User: A phenylalanine on one of the target's strands, right next to a glutamate, stands out at this site. The target is a YkgJ family cysteine cluster protein from Nitrospinota, possibly just one domain of it.

Target sequence: MAKWWEKEPVRFECQQGCFKCCMKPGVVYFDADDVHRAADYVGLNPSEFRKKYRLRKFEGYWEMEVKEGEACTFLTMQGCSIHPAKPKQCSAYPFWKEHLDSKNYWTLVGGFCPGIGEGPPVPAKEIKQYLRDFRL

Starting minibinder: MRAYIKGGKLYIEVTYKGRTRTFVYESKDPEFMKELRDLLGSEVMEKYAEKLFKAYDSLEFLMKAQKIYDEYLERQ

Computed backbone of the complex, before any changes:
């Protein structure tokens, strides 16, 4: 059965100057590849990276908690300091499975993320790629 | 799993493998929040502690919880 997002255009473009997803409470999961990529970007080995950013190992992932009232440790006045090396979870946002389970849920995310509904249509093939690249 | 209302917000504490994570939800409808509190604190939801613990944020948590509850109702 075709997904709703295969039947109609889905638009998303991250808005200039918006860092709301880096400021929301939650958990960012890094797999080993995510740790290696981010560590290389900031000039650390994986062990140093995990220690410096206090990543906690859990079931084959390392997790970074963003607490209520705090922003992601990588957020700066210029945005995400590791933007080119973001973990797959952040790179896929807002295209997470649960967000796409129904058009209603996608609309709810649009109440938080101002980029939803903006810009040109995102091809369904690209959305499928985001869903394949990140699964927890 | 514990759910409680404090300061107009619904707090859900999920414990899995000795770790506790807290999700927070706020609505202008206090009766809906009480219904969510009762649902999320029920034994039905305890079976899904792993899935709910691993949610990326509170909104995604609630989407997971709603789906679980809908499936439960379909079985009743």
């Amino acid at each position: 059965m075709a997904k709703w997002w295969e039947k109609e255009p889905v638009r998303f473009e991250c808005q200039q100057g918006c860092f709301k997803c880096c400021m929301k409470p939650g958990v960012v999961y890094f797999d080993a590849d995510d740790v290696h990529r981010a560590a290389d970007y900031v000039g650390l080995n994986p062990s140093e990276f995990r220690k410096k950013y206090r990543l906690r190992k859990f079931e084959g992932y390392w997790e970074m908690e963003v607490k209520e009232g705090e922003a992601c440790t990588f957020l700066t006045m210029q945005g995400c300091s590791i933007h080119p090396a973001k973990p797959k979870q952040c790179s896929a946002y807002p295209f997470w499975k649960e967000h796409l389970d129904s058009k209603n849920y996608w609309t709810l995310v649009g109440g938080f993320c101002p980029g939803i509904g903006e810009g040109p249509p995102v091809p369904a093939k690209e959305i499928k790629q985001y869903l394949r690249d990140f699964r927890l | 799993m514990r759910a409680y209302i404090k300061g107009g917000k619904l707090y859900i504490e999920v414990t899995y493998k000795g770790r506790t994570r807290t999700f927070v939800y706020e609505s202008k409808d206090p009766e809906f929040m009480k219904e969510l509190r009762d649902l999320l604190g029920s034994e039905v939801m305890e079976k899904y502690a792993e899935k709910l613990f691993k949610a990326y944020d509170s909104l995604e948590f609630l989407m997971k919880a709603q789906k679980i509850y809908d499936e439960y109702l379909e079985r009743q």

How do the two fit together?

Advisor: Every structure and outcome discussed here is a computational prediction, with nothing measured. That phenylalanine is target F58, and binder Y16, R19, F53 and K54 gather around it. Binder K17 and K54 pair with target E59, and binder R19 and R21 with target E63. The binder's Y56 loop lies along target V27, while its third helix covers target E98, H99, Y105 and V109.

User: Each step swaps binder residues in the template, the best design so far. What do R21F and E50N do together?

Advisor: The pair ranks far worse, and no reliable pose emerges. On the binder's third strand, R21 forms a salt bridge with target E63 and a hydrogen bond with Y29, and a phenylalanine side chain can make neither. E50N removes a negative charge near target E59, but the two effects can't be separated here.

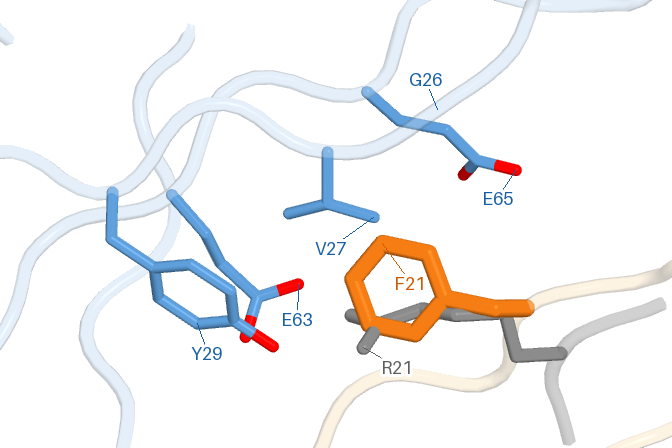
R21F overlaid on the template's pose near target V27, Y29 and E63, with the old side chain gray, the new one orange and target residues blue. Here and below, any dashes link polar atoms that lie close in one sampled model; the description keeps to bonds found in a majority of the models.

User: What about K54F with K64N?

Advisor: The model finds this variant much less likely to bind and cannot place it with confidence. Binder K54, on the second helix, pairs with target E59, and K64, on the third, with target E98. Losing both positive charges against these acidic residues is a plausible cause.

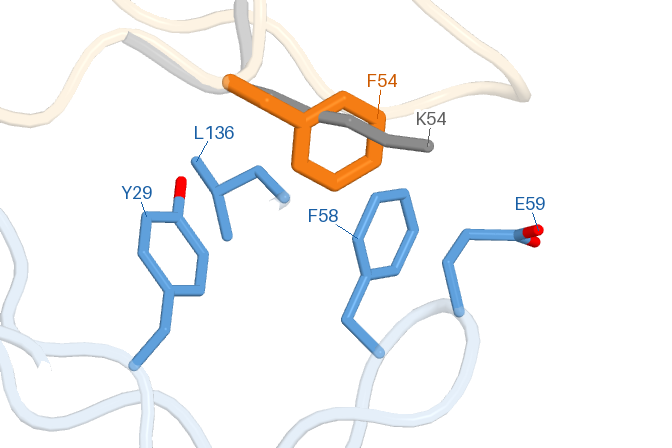
K54F beside target Y29, F58, E59 and L136.

User: And K17P with E60S?

Advisor: It comes out far behind in the prediction, again without a dependable pose. Proline removes binder K17's salt bridge to target E59 and restricts the loop's backbone. Serine removes a like charge near target E98, but also shortens a side chain that rests against it. Either swap could be responsible.

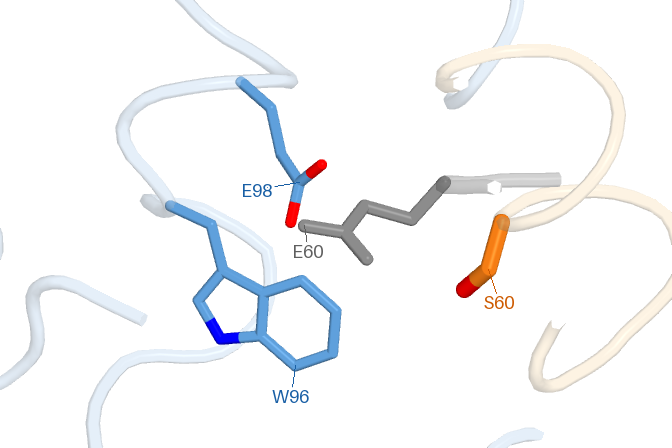
E60S with target W96 and E98.

User: How does F53W fare alone?

Advisor: It ranks worse. Binder F53 lies against target F58, whereas the tryptophan finds no lasting contact and the binder sits differently. The larger ring may not fit the original arrangement.

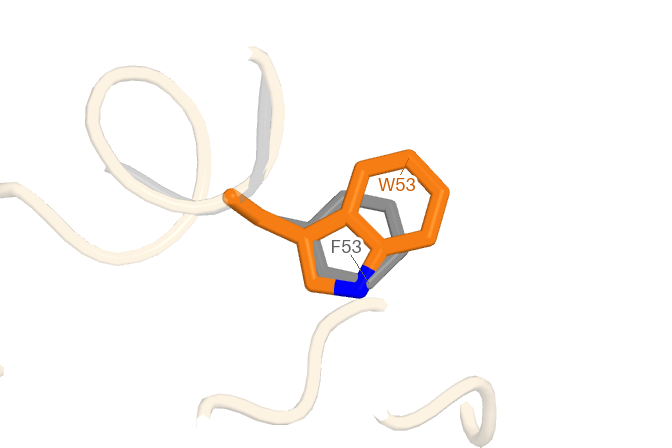
F53W, with the two binders overlaid.

User: Suppose F53L is combined with R21T.

Advisor: The prediction stays about level, so the template is kept. Binder F53's contact with target F58 disappears, along with R21's contacts with V27, Y29 and E63. The pose changes too, so the tie seems to reflect another way of docking, and says little about whether these side chains suit the original one.

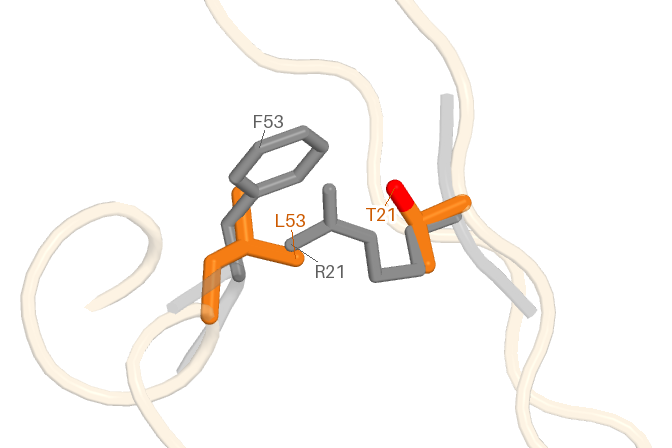
R21T and F53L, with the two binders overlaid.

User: What happens with Y56R in the binder's loop?

Advisor: This swap is predicted to stabilize the complex greatly, and it becomes the template. Like tyrosine, arginine keeps the backbone hydrogen bond to target V27 and nestles against Y29, Q89, W96 and F134, though it no longer reaches L136. Those contacts alone don't explain the gain. One possibility is that its flat, positively charged tip interacts well with the surrounding aromatic rings.

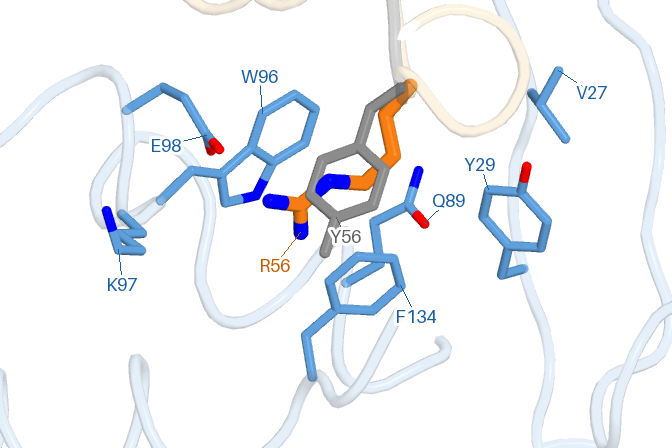
Y56R among target V27, Y29, Q89, W96 and F134.

User: And D57E, next door?

Advisor: It falls behind in the prediction. Both acids touch target K24 and W96 and form a salt bridge with K24, so the local contacts offer no explanation. Elsewhere, binder K9 loses its salt bridge to target E68, perhaps because the longer side chain nudges the binder.

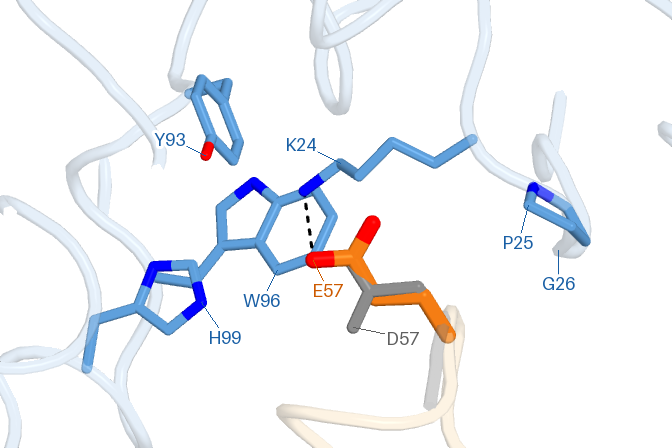
D57E near target K24, P25 and W96.

User: What comes of A49I with S58G?

Advisor: By the model, this design is more likely to bind, and both swaps join Y56R in the template. Binder position 49, on the second helix, stays clear of the target before and after, while G58, on the third, only grazes target P25. Elsewhere, binder Y11 gains packing and a hydrogen bond with target E68, binder R19 bonds to the backbone of target K57, and binder Y16 loses its hydrogen bond to target E59. The benefit looks indirect, and neither swap can be credited alone.

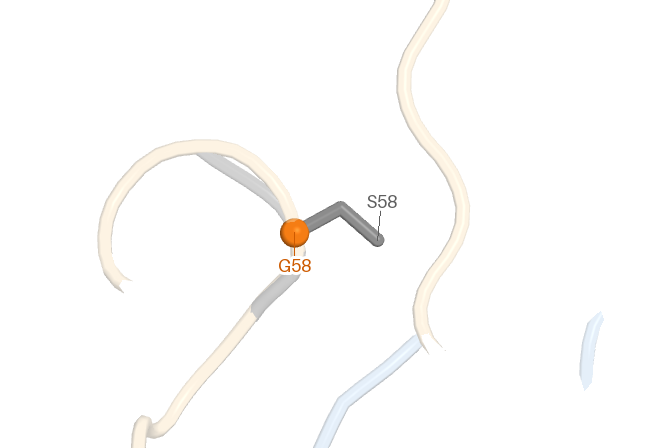
S58G in close-up.

User: R21K keeps the positive charge. How does it do?

Advisor: It ranks far worse. The binder shifts pose, and the lysine keeps none of arginine's contacts with target V27, Y29 and E63. Charge alone seems insufficient to hold this arrangement, where arginine's broad tip can donate hydrogen bonds to two partners at once.

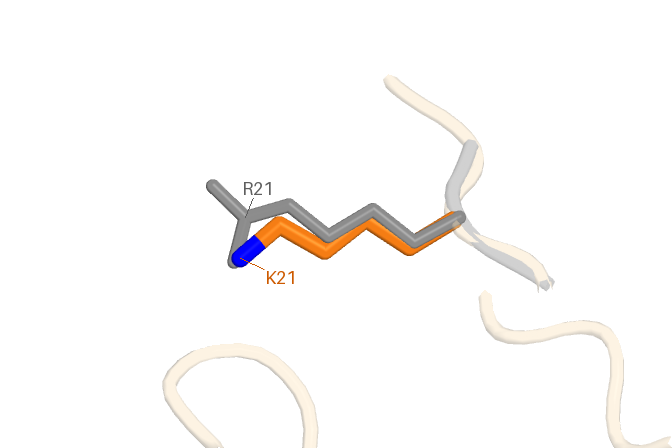
R21K, with the two binders overlaid.

User: What about R21Y with V24I, on the same strand?

Advisor: Together they are predicted to destabilize the complex severely. The pose changes, binder position 21 loses its hold on target V27, Y29 and E63, and I24 lacks valine's contact with target E68. This step can't apportion the damage.

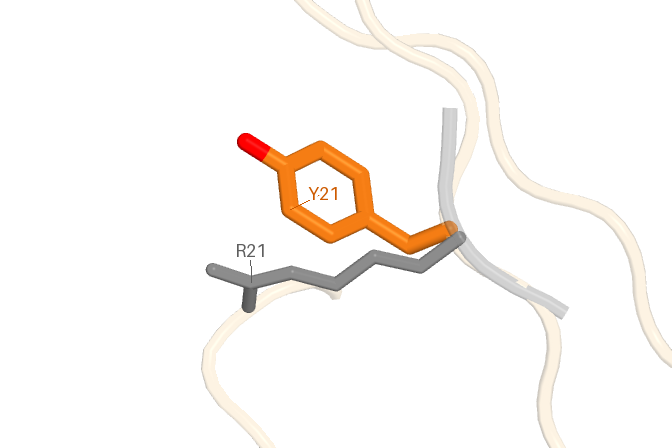
R21Y, with the two binders overlaid.

User: And R21I?

Advisor: It ranks below the template. Isoleucine has no polar group to offer target Y29 or E63, and in the altered pose even the nonpolar contact with V27 is gone.

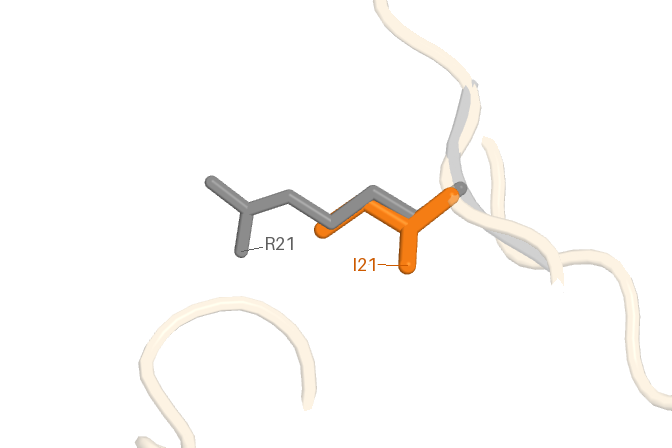
R21I, with the two binders overlaid.

User: What does E50S do?

Advisor: The ranking is essentially unchanged, and the swap isn't kept. Binder E50 sits near the like charge of target E59, while serine makes no steady contact. That repulsion apparently costs little.

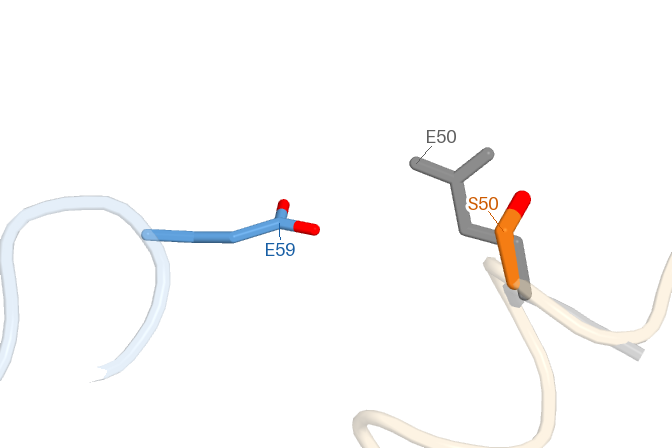
E50S near target E59.

User: How about R19K with K54N?

Advisor: This pair lands far behind in the prediction. In the template, binder R19 lies against target R56 and F58, bonds to the K57 backbone and pairs with E63. Binder K54 touches target F58 and L136, pairs with E59 and makes a backbone hydrogen bond with Y29. The pose changes and neither replacement engages the target, so either loss could matter.

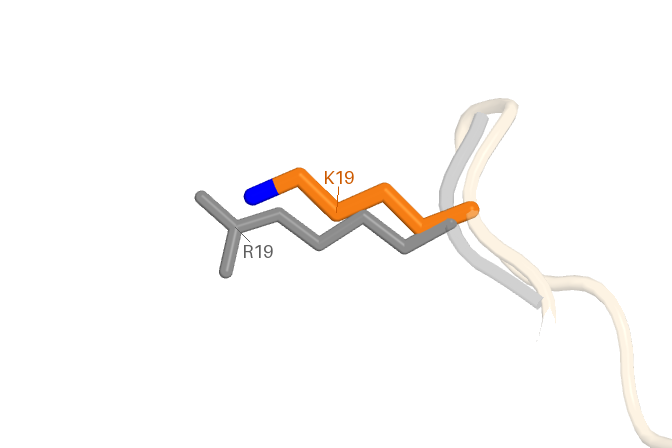
R19K, with the two binders overlaid.

User: And reversing two charges, with R19E and R21E?

Advisor: Binding becomes much less likely, by the model. Both binder arginines pair with target E63, which would probably repel two glutamates. The binder docks differently, with neither new residue in steady contact.

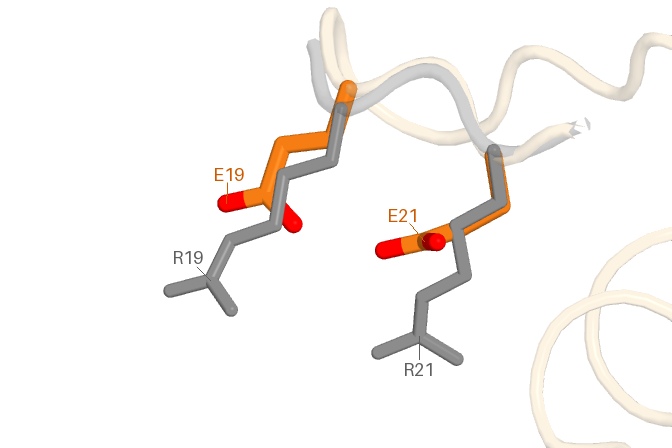
R19E and R21E, with the two binders overlaid.

User: What about V24A with Y25F?

Advisor: The variant ranks worse. Binder V24 rests against target E68, which alanine scarcely reaches, and Y25's faint touch on target L108 vanishes with phenylalanine. Binder Y11 also loses its packing and hydrogen bond with E68. A looser fit around that glutamate may be the cost, though neither swap is isolated.

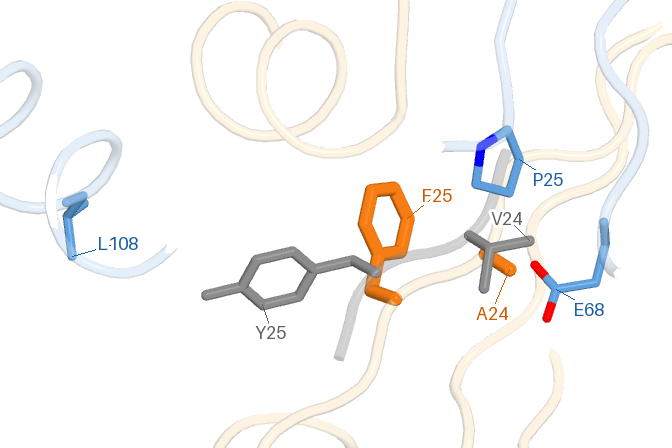
V24A and Y25F with target P25, E68 and L108.

User: How does R21Y do by itself?

Advisor: It comes out far behind in the prediction. The pose again changes, and the contacts with target V27, Y29 and E63 are lost. Tyrosine can donate a hydrogen bond but cannot supply the salt bridge. This swap alone could account for the earlier drop alongside V24I.

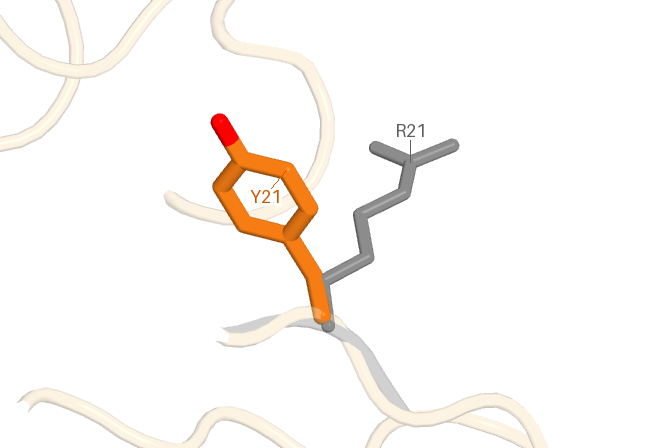
R21Y as a single swap, with the two binders overlaid.

User: What about R56M in the binder?

Advisor: It is predicted to destabilize the complex sharply. Methionine touches only target G26, giving up the V27 backbone bond and the contacts with Y29, Q89, W96 and F134. The loss spreads, as binder R19 leaves target R56, binder R21 leaves V27, and binder K54 loses its bond to Y29. Arginine and tyrosine both occupy this pocket, which suggests that it suits a flat, polar end better than a flexible, nonpolar chain.

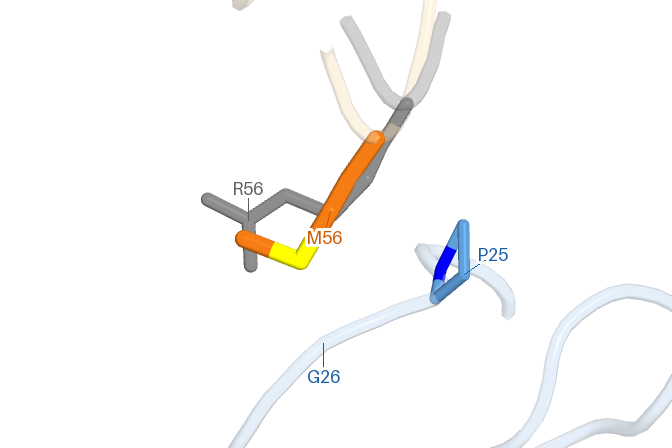
R56M near target P25 and G26.

User: And Y16D with R56Y?

Advisor: That ranks far worse, with no trustworthy pose. Aspartate replaces the ring that binder Y16, on the second strand, lays against target F58, and R56Y undoes the earlier large gain. The starting design docks with tyrosine at 56, so Y16D may add to the damage, but its share is unknown.

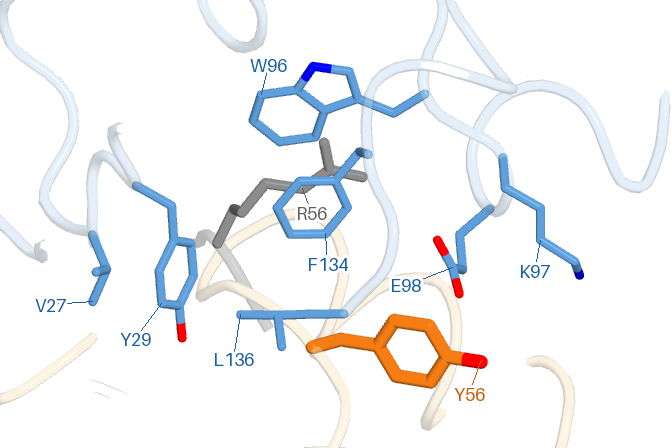
R56Y overlaid on the template's pose near target V27, Y29, W96 and F134.

User: Which design is best overall?

Advisor: The template carrying A49I, Y56R and S58G ranks far better than the start, and its interface is predicted with confidence.

Final sequence: MRAYIKGGKLYIEVTYKGRTRTFVYESKDPEFMKELRDLLGSEVMEKYIEKLFKARDGLEFLMKAQKIYDEYLERQ

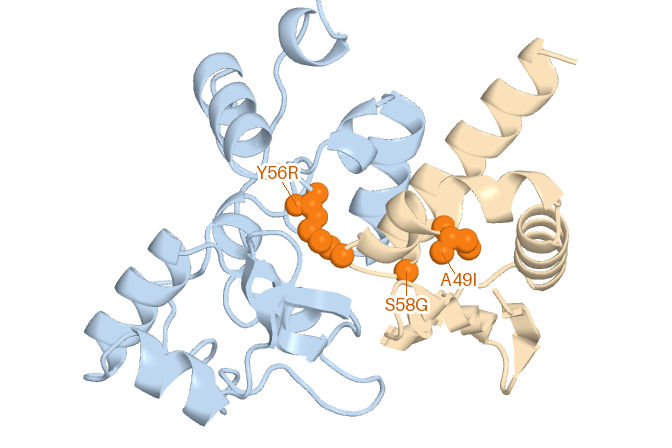
The final complex, with the target pale blue, the binder pale orange and the side chains that differ from the start as orange spheres.

User: So what does this target want from a binder?

Advisor: The predictions favor arginine at binder position 56, set among target Y29, Q89, W96 and F134 with its backbone bonded to V27. They also favor arginine at 21, bridging target Y29 and E63. Every replacement there loses the pose, and only the variant pairing R21T with F53L holds its rank. Phenylalanine suits position 53 against target F58, and aspartate suits 57 beside target K24.

The support for other positions comes from paired swaps and is less certain. It favors Y16 and R19 around target F58, lysines at 17, 54 and 64 facing target E59 and E98, V24 beside target E68, and I49 together with G58. Binder L59 and M63 cover the target's helical patch around Y105, L108 and V109, but remain untested.

The predictions argue against acidic residues facing target E63 and against methionine at binder 56. They also warn that R21K, F53W and D57E, conservative as they look, each leave the design less likely to bind.